Side-chain replacements in a nanobody modelled against an anti-sigma-factor antagonist

The target was an anti-sigma-factor antagonist from Alphaproteobacteria, or one domain of it: MDYRSDIRGERMVVSISGTLTFDDHEAFRRIVGEIAVCDVPTVELSLATTKMIDSAGIGMLLLANDKATKSGKRLCLSGVSGHVAKVIDLSKIDQLIPIE

The starting binder was a nanobody (VHH): QVQLVESGGGMVQPGGSLRLSCAASGFTFSYYPMAWVRRAPGKGPEWVSTIGSSGGTTYYADSVKGRFTISRDNAKNTLYLQMNSLKPEDTALYYCARVNVYYNGKPEVKEAYWGQGTQVTVSS

The predicted pose of the binder on its target:
Amino acid sequence: MDYRSDIRGERMVVSISGTLTFDDHEAFRRIVGEIAVCDVPTVELSLATTKMIDSAGIGMLLLANDKATKSGKRLCLSGVSGHVAKVIDLSKIDQLIPIE
Amino acid sequence: QVQLVESGGGMVQPGGSLRLSCAASGFTFSYYPMAWVRRAPGKGPEWVSTIGSSGGTTYYADSVKGRFTISRDNAKNTLYLQMNSLKPEDTALYYCARVNVYYNGKPEVKEAYWGQGTQVTVSS
């Protein structure tokens, strides 16, 4: 995967491109690190250009949500459509992480 | 709007020290990672150092690691660069930059806001 973090005032938007699967865990840990060090109140993970997510990817989103919460920040998901929407719906992750 | 004003440059002999400052205004300083970038005569911009928005995490180019220390004071909206063991190769115009964009964990320098710079000259 590739990702881009764009700080827009009170919000950091992280755009995740390609896949979010087990093989992406090392790159995703860099995103978690950025959530920890960036002092904005809201983090948005955009999945608009994410083509594939699996169960390990869902676990990584939960990790990011836990890190944001422990840092006093609100996490949300955006760009949820197609295959990604189906996986998110089956996982019930939307009960824990807001979808915008 | 976003303003970044660098100061503290000057002339120094090899082995000397300087402390650069950058006064920030027009934005919430504590929300943004900050960087120092330098431009030597006849060369393009070279990234020097980056500091996270809280000041807890720092990164350095290999050419300055161990000699330079980046820091920030969020209460004063000020970024600093302590430069020790200066070499002639450190001679450059030094810019303070607000980092808006990271790509794969690295600051995108071309997406940064810049000050006008402060000159550092290291010569005998």

The site comprised target strand Asp2–Arg8, the adjoining Gly9 and Glu10, and a helix and loop spanning Glu34–Pro41. Binder CDR3 paired with the strand through backbone hydrogen bonds, CDR1 lay against Ile7 and the loops, and CDR2 reached the end of the helix. Numbering is sequential along each chain and follows no antibody scheme. All structures and outcomes were computed predictions, untested by experiment.

Binder replacement Asn100→Phe, in CDR3, was predicted to weaken binding. Asn100 had paired with the backbone of target Ile7, and the variant could not be placed reliably. A bulky ring may have disturbed that pairing.

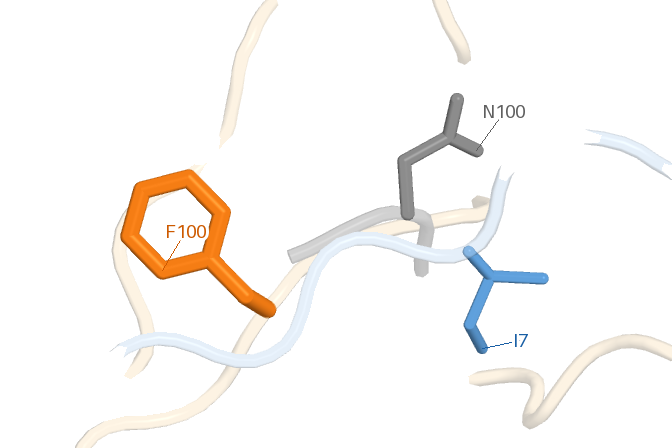
Asn100→Phe overlaid on the earlier pose near target Ile7, with the old side chain gray, the new one orange and target residues blue. Dashes in these pictures mark polar contacts in a single prediction; the text follows the consensus of the predictions, so the two can differ.

Val101→Ile also lowered predicted affinity relative to the start. Valine had rested against target Arg4. The variant's binding mode was uncertain, but there may have been little room for even a small extension.

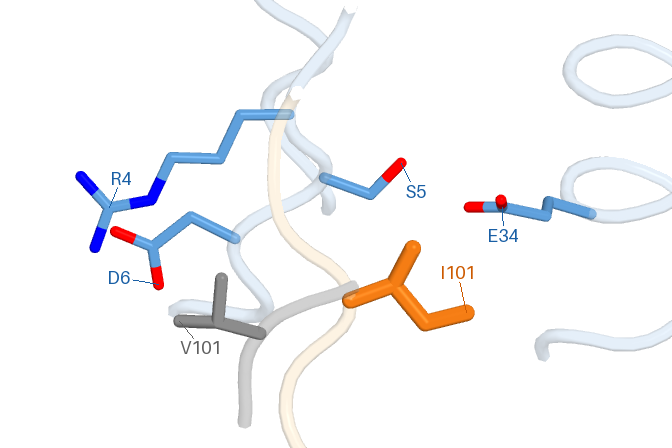
Val101→Ile overlaid on the earlier pose, with target Arg4, Ser5, Asp6 and Glu34.

Val101→Trp with Tyr102→Asp was inferior by the score. The original residues had contacted target Arg4 and Glu34, respectively, and Tyr102 had paired with the backbone of target Ser5. No dependable complex emerged, and either crowding by tryptophan or repulsion between the aspartate and Glu34 could have contributed.

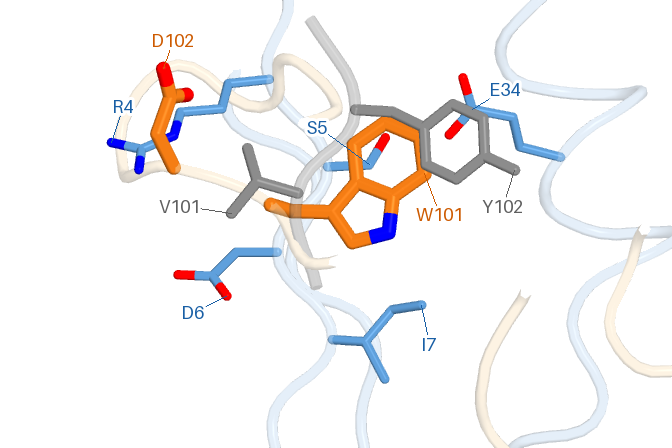
Val101→Trp and Tyr102→Asp overlaid on the earlier pose, with target Arg4–Ile7 and Glu34.

Thr57→Asn with Asn104→Thr was expected to reduce affinity. Thr57 in CDR2 had only grazed target Val37, whereas Asn104 in CDR3 had hydrogen-bonded to target Asp2 and the Tyr3 backbone. Losing Asn104 seemed the likelier cause, although the replacements were not separated and the variant's placement was unreliable.

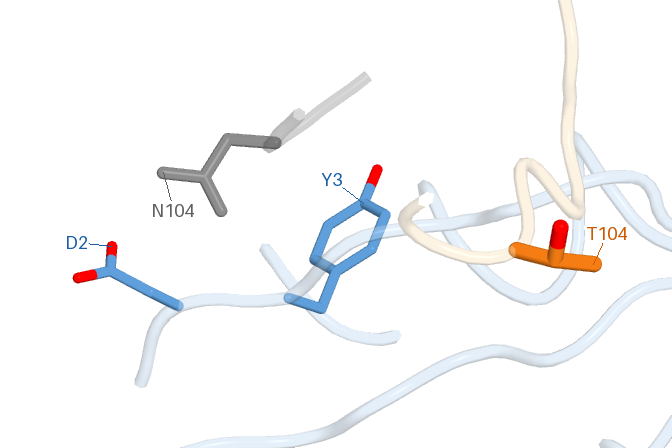
Asn104→Thr overlaid on the earlier pose beside target Asp2 and Tyr3.

Tyr102→Met with Val109→Arg, both in CDR3, was predicted to strengthen binding greatly over the start, and this variant became the working design. Met102 kept the backbone pairing with target Ser5 but lacked tyrosine's contact with Glu34, while neither residue at binder position 109 engaged the target steadily. Elsewhere, binder Ser30 and Tyr31 gained contacts with target Asp39, binder Ser53 lost its bond to that residue's backbone, and binder Pro33 left target Ile7. The nanobody may have settled differently on the site, but neither replacement could be credited alone.

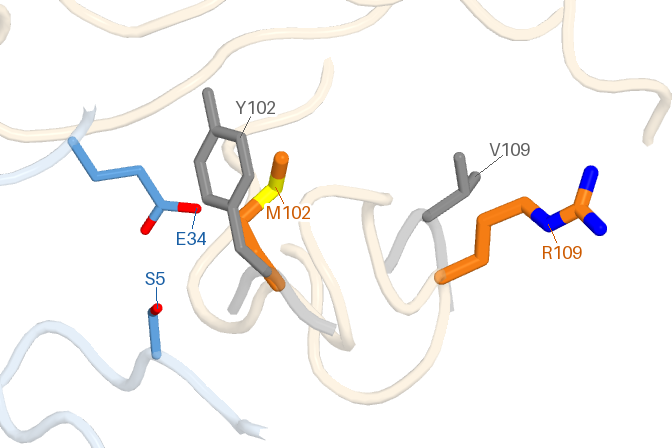
Tyr102→Met and Val109→Arg, with target Ser5 and Glu34.

With Tyr31→Ser and Tyr103→Lys, predicted affinity was far lower than for the new working design. Tyr31 in CDR1 had lain against target Gly9, Glu10 and Asp39–Pro41 and hydrogen-bonded to Glu10, while Tyr103 in CDR3 had covered target Asp2 and Arg4. The variant had no well-defined placement, plausibly because both broad aromatic surfaces were gone.

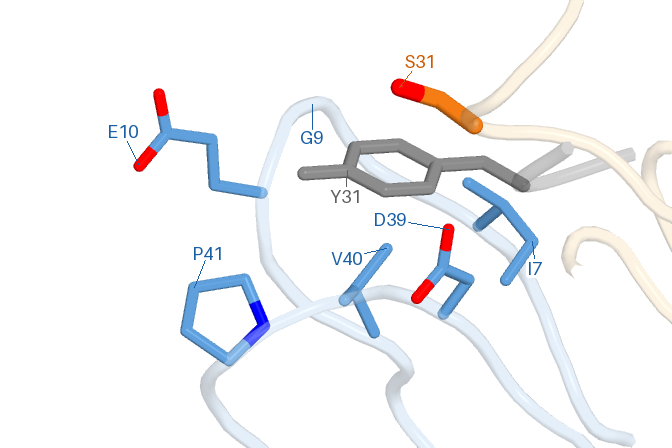
Tyr31→Ser among target Ile7, Gly9, Glu10 and Asp39–Pro41.

Val101→Ile, now made in the working design, was predicted to weaken binding greatly. Valine had touched target Arg4 and Asp6, but isoleucine retained only Arg4. Binder Ser30 also lost its packing against target Asp39, and binder Tyr31 its hydrogen bond to target Glu10. The added bulk may thus have shifted the interface as far away as CDR1.

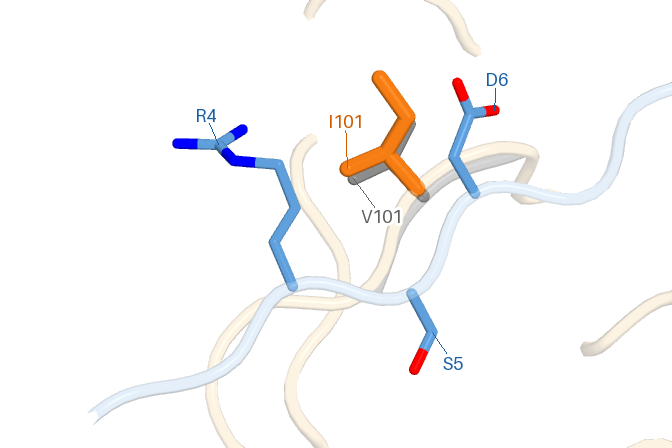
Val101→Ile beside target Arg4, Ser5 and Asp6.

Met102→Asp was far inferior by the score. Methionine had paired with the backbone of target Ser5, and the variant gave no trustworthy complex. Aspartate favors strand conformations less and is costly to remove from water, either of which could have undermined the pairing.

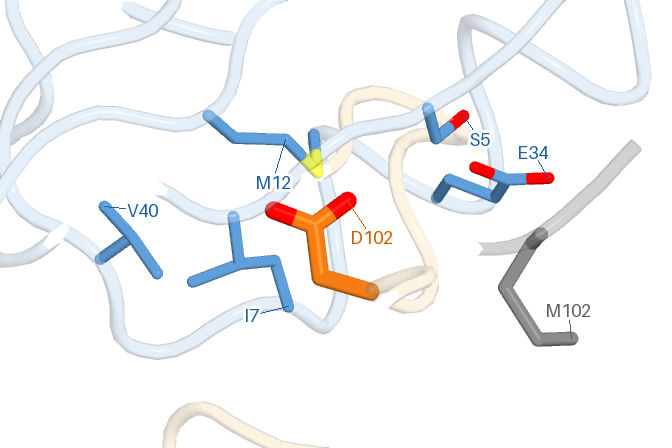
Met102→Asp overlaid on the earlier pose, with target Ser5, Ile7, Met12, Glu34 and Val40.

Asn104→Tyr was expected to reduce affinity sharply. Asparagine had hydrogen-bonded to target Asp2 and the Tyr3 backbone, whereas tyrosine's contacts could not be established. Together with the earlier threonine variant, this suggested that the position needed the reach and bonding pattern of a small amide.

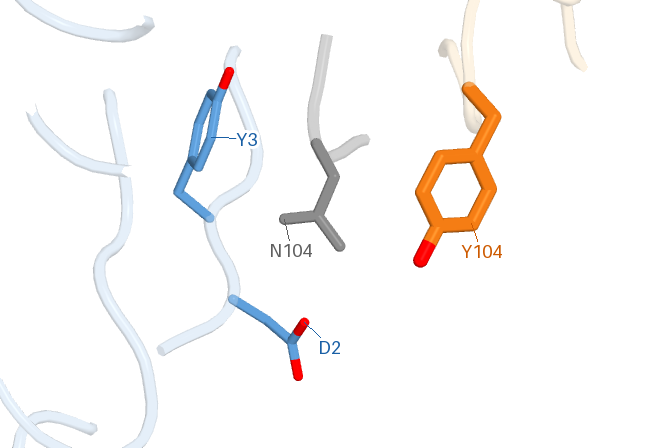
Asn104→Tyr overlaid on the earlier pose beside target Asp2 and Tyr3.

Combining Ser30→Arg with Asn100→Gln lowered predicted affinity. Arg30 formed a salt bridge with target Asp39 in place of serine's hydrogen bond and packing. Gln100 hydrogen-bonded to target Asp6 and the Ile7 backbone, but the backbone-to-backbone pairing with Ile7 disappeared, as did the bond from binder Tyr31 to target Glu10. The new polar contacts apparently did not repay these losses.

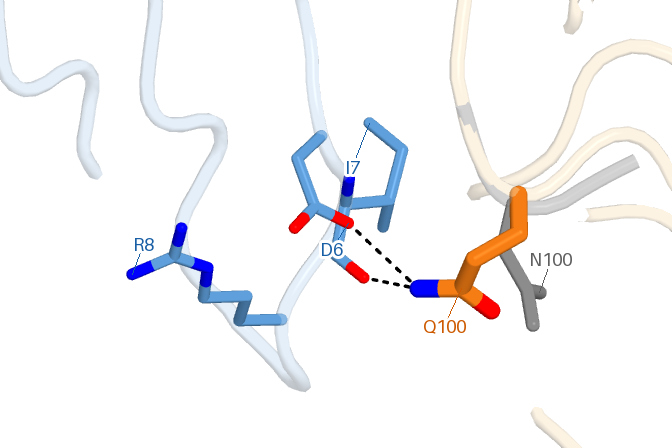
Asn100→Gln beside target Asp6, Ile7 and Arg8.

Tyr32→Phe in CDR1 with Asn100→Glu was predicted to weaken binding substantially. Both original residues had engaged target Ile7, through packing and backbone pairing respectively, and the variant's position was unresolved. A carboxylate near target Asp6 may have been unfavorable, though the missing tyrosine hydroxyl could also have mattered.

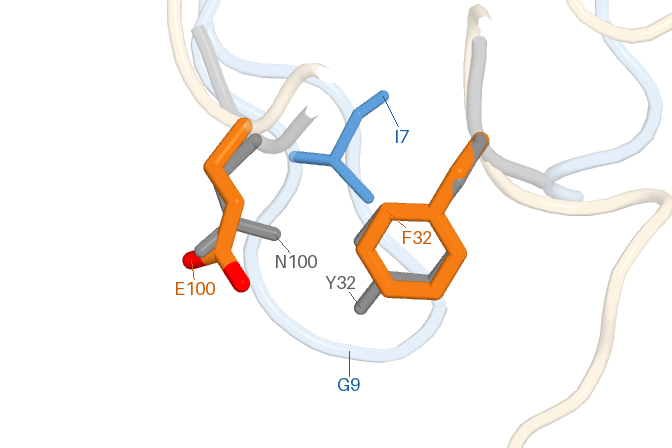
Asn100→Glu and Tyr32→Phe, with target Ile7 and Gly9.

Ser30→Asn was expected to enhance affinity and was carried into the working design. Like serine, asparagine hydrogen-bonded to target Asp39 and rested against it. A salt bridge between binder Glu108 and target Arg4 was lost, so the contacts did not explain the gain.

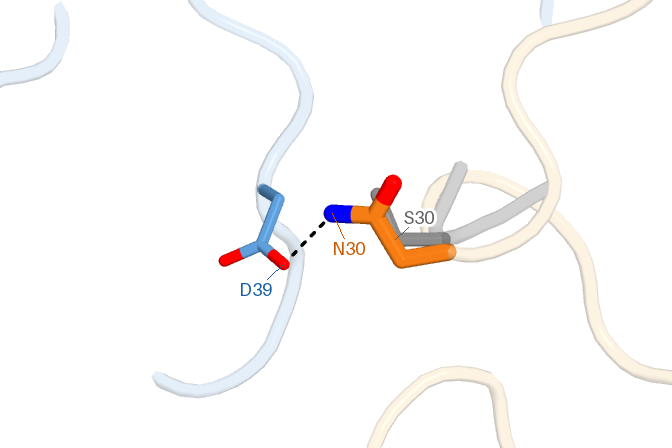
Ser30→Asn beside target Asp39.

Glu108→Asp, in CDR3, raised predicted affinity further and was also retained. Glutamate had no stable target contact in the working design, whereas aspartate formed a salt bridge with target Arg4. Binder Tyr32 additionally gained a hydrogen bond to the backbone of target Gly9. The shorter, less flexible side chain may have held its charge more steadily against the arginine.

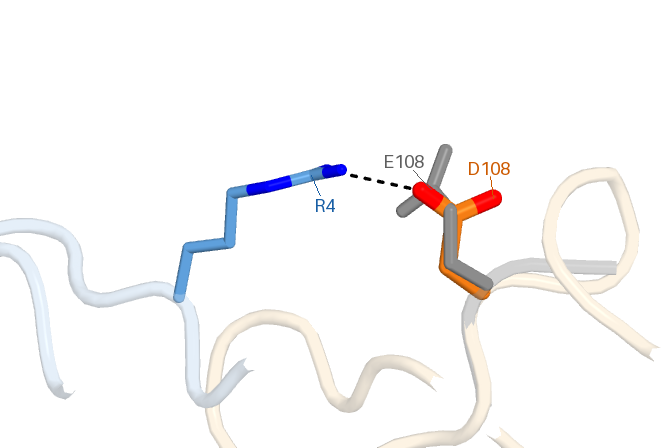
Glu108→Asp beside target Arg4.

Ser53→Pro, in CDR2, was inferior by the score to this updated working design. Serine had lightly brushed target Val37 and Cys38, and proline made no lasting contact. Binder Tyr31 lost its packing against target Gly9 and Pro41, and binder Tyr32 its bond to Gly9. Proline's constrained backbone may have displaced the neighboring CDR1.

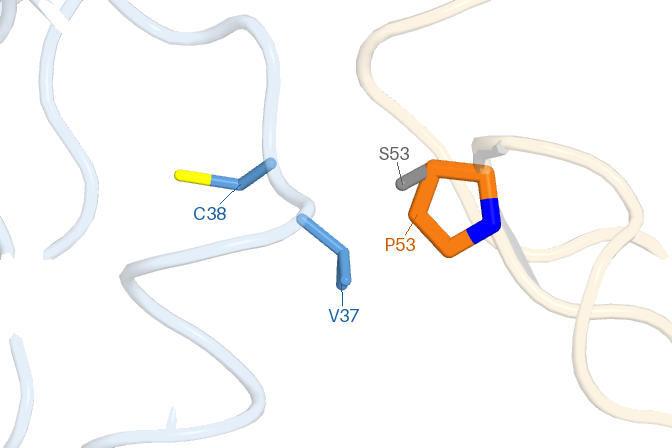
Ser53→Pro near target Val37 and Cys38.

For Tyr31→Lys with Val101→Asp, predicted affinity was much lower. Tyrosine had bridged the target loops and valine had lain against target Arg4 and Asp6, but the variant could not be positioned with confidence. Loss of the ring and a new negative charge beside Asp6 were both plausible causes.

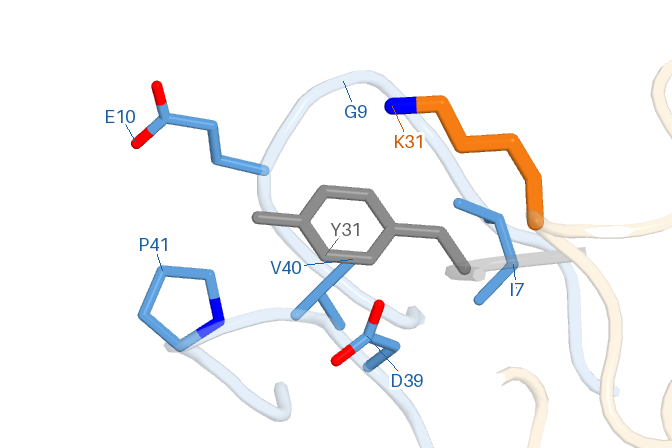
Tyr31→Lys among target Ile7, Gly9, Glu10 and Asp39–Pro41.

Thr28→Leu in CDR1 with Tyr103→Trp was expected to reduce affinity greatly. Leucine lost threonine's marginal contact with target Glu10, while tryptophan kept target Arg4 but exchanged Asp2 for Tyr3. Binder Ser53 regained its bond to the target Asp39 backbone, yet binder Tyr31 and Tyr32 lost their Gly9 contacts, and Tyr31 its bond to Glu10. Either replacement could have unsettled CDR1.

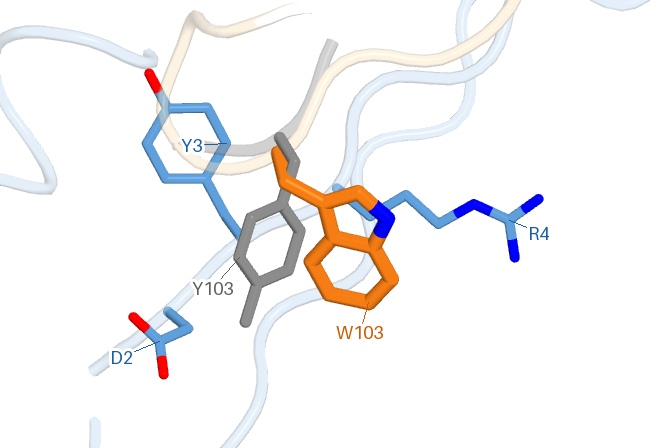
Tyr103→Trp beside target Asp2, Tyr3 and Arg4.

Met102→Asp, repeated with binder Asn30 and Asp108 present, was again predicted to weaken binding severely. Methionine had still paired with target Ser5, and the variant again lacked a reliable placement. Aspartate appeared to suit this strand position no better in the updated background.

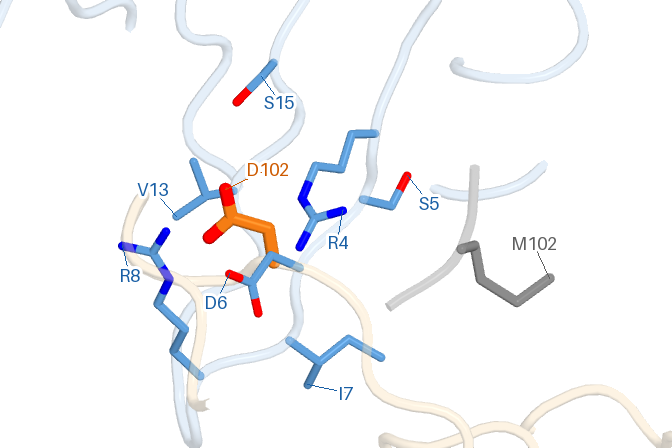
Met102→Asp overlaid on the earlier pose, with target Arg4–Arg8, Val13 and Ser15.

Tyr31→Val gave far lower predicted affinity. Tyrosine had spanned target Gly9, Glu10 and Asp39–Pro41, and no credible complex was obtained with valine. This single replacement suggested that a small hydrophobic group could not substitute for the ring and its hydrogen bond to Glu10.

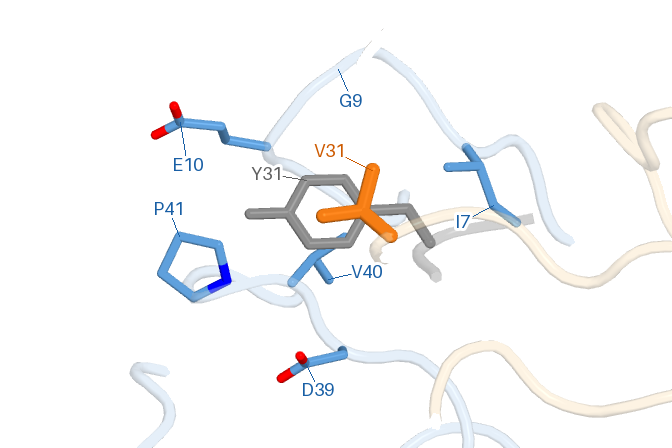
Tyr31→Val among target Ile7, Gly9, Glu10 and Asp39–Pro41.

The best design overall carried Ser30→Asn, Tyr102→Met, Glu108→Asp and Val109→Arg. Its interface was modelled with confidence, and its predicted affinity was far higher than that of the start. Its sequence was: QVQLVESGGGMVQPGGSLRLSCAASGFTFNYYPMAWVRRAPGKGPEWVSTIGSSGGTTYYADSVKGRFTISRDNAKNTLYLQMNSLKPEDTALYYCARVNVMYNGKPDRKEAYWGQGTQVTVSS

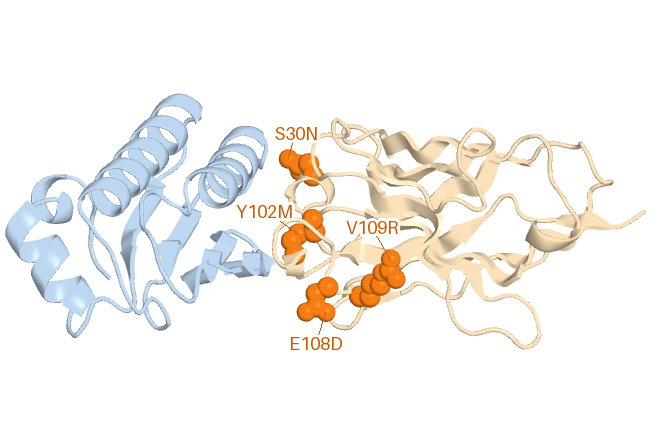
The whole final complex, with the target pale blue, the binder pale orange and side chains differing from the start as orange spheres.

Overall, the predictions favored a binder whose CDR3 paired with the backbone of target Ile7, Ser5 and Tyr3 through positions 100, 102, 104 and 105. The preferred residues were asparagine at 100 and 104, a compact valine at 101, tyrosine at 103 and a short acidic side chain at 108 facing target Arg4. Methionine was favored at 102, although it was introduced only together with Arg109. In CDR1, the predictions favored a neutral amide at 30 beside target Asp39, tyrosine at 31 across the target loops, and tyrosine at 32 against target Ile7 and Gly9. They disfavored larger side chains at binder positions 100, 101 and 104, aspartate at 102, proline at 53 and loss of the aromatic ring at 31.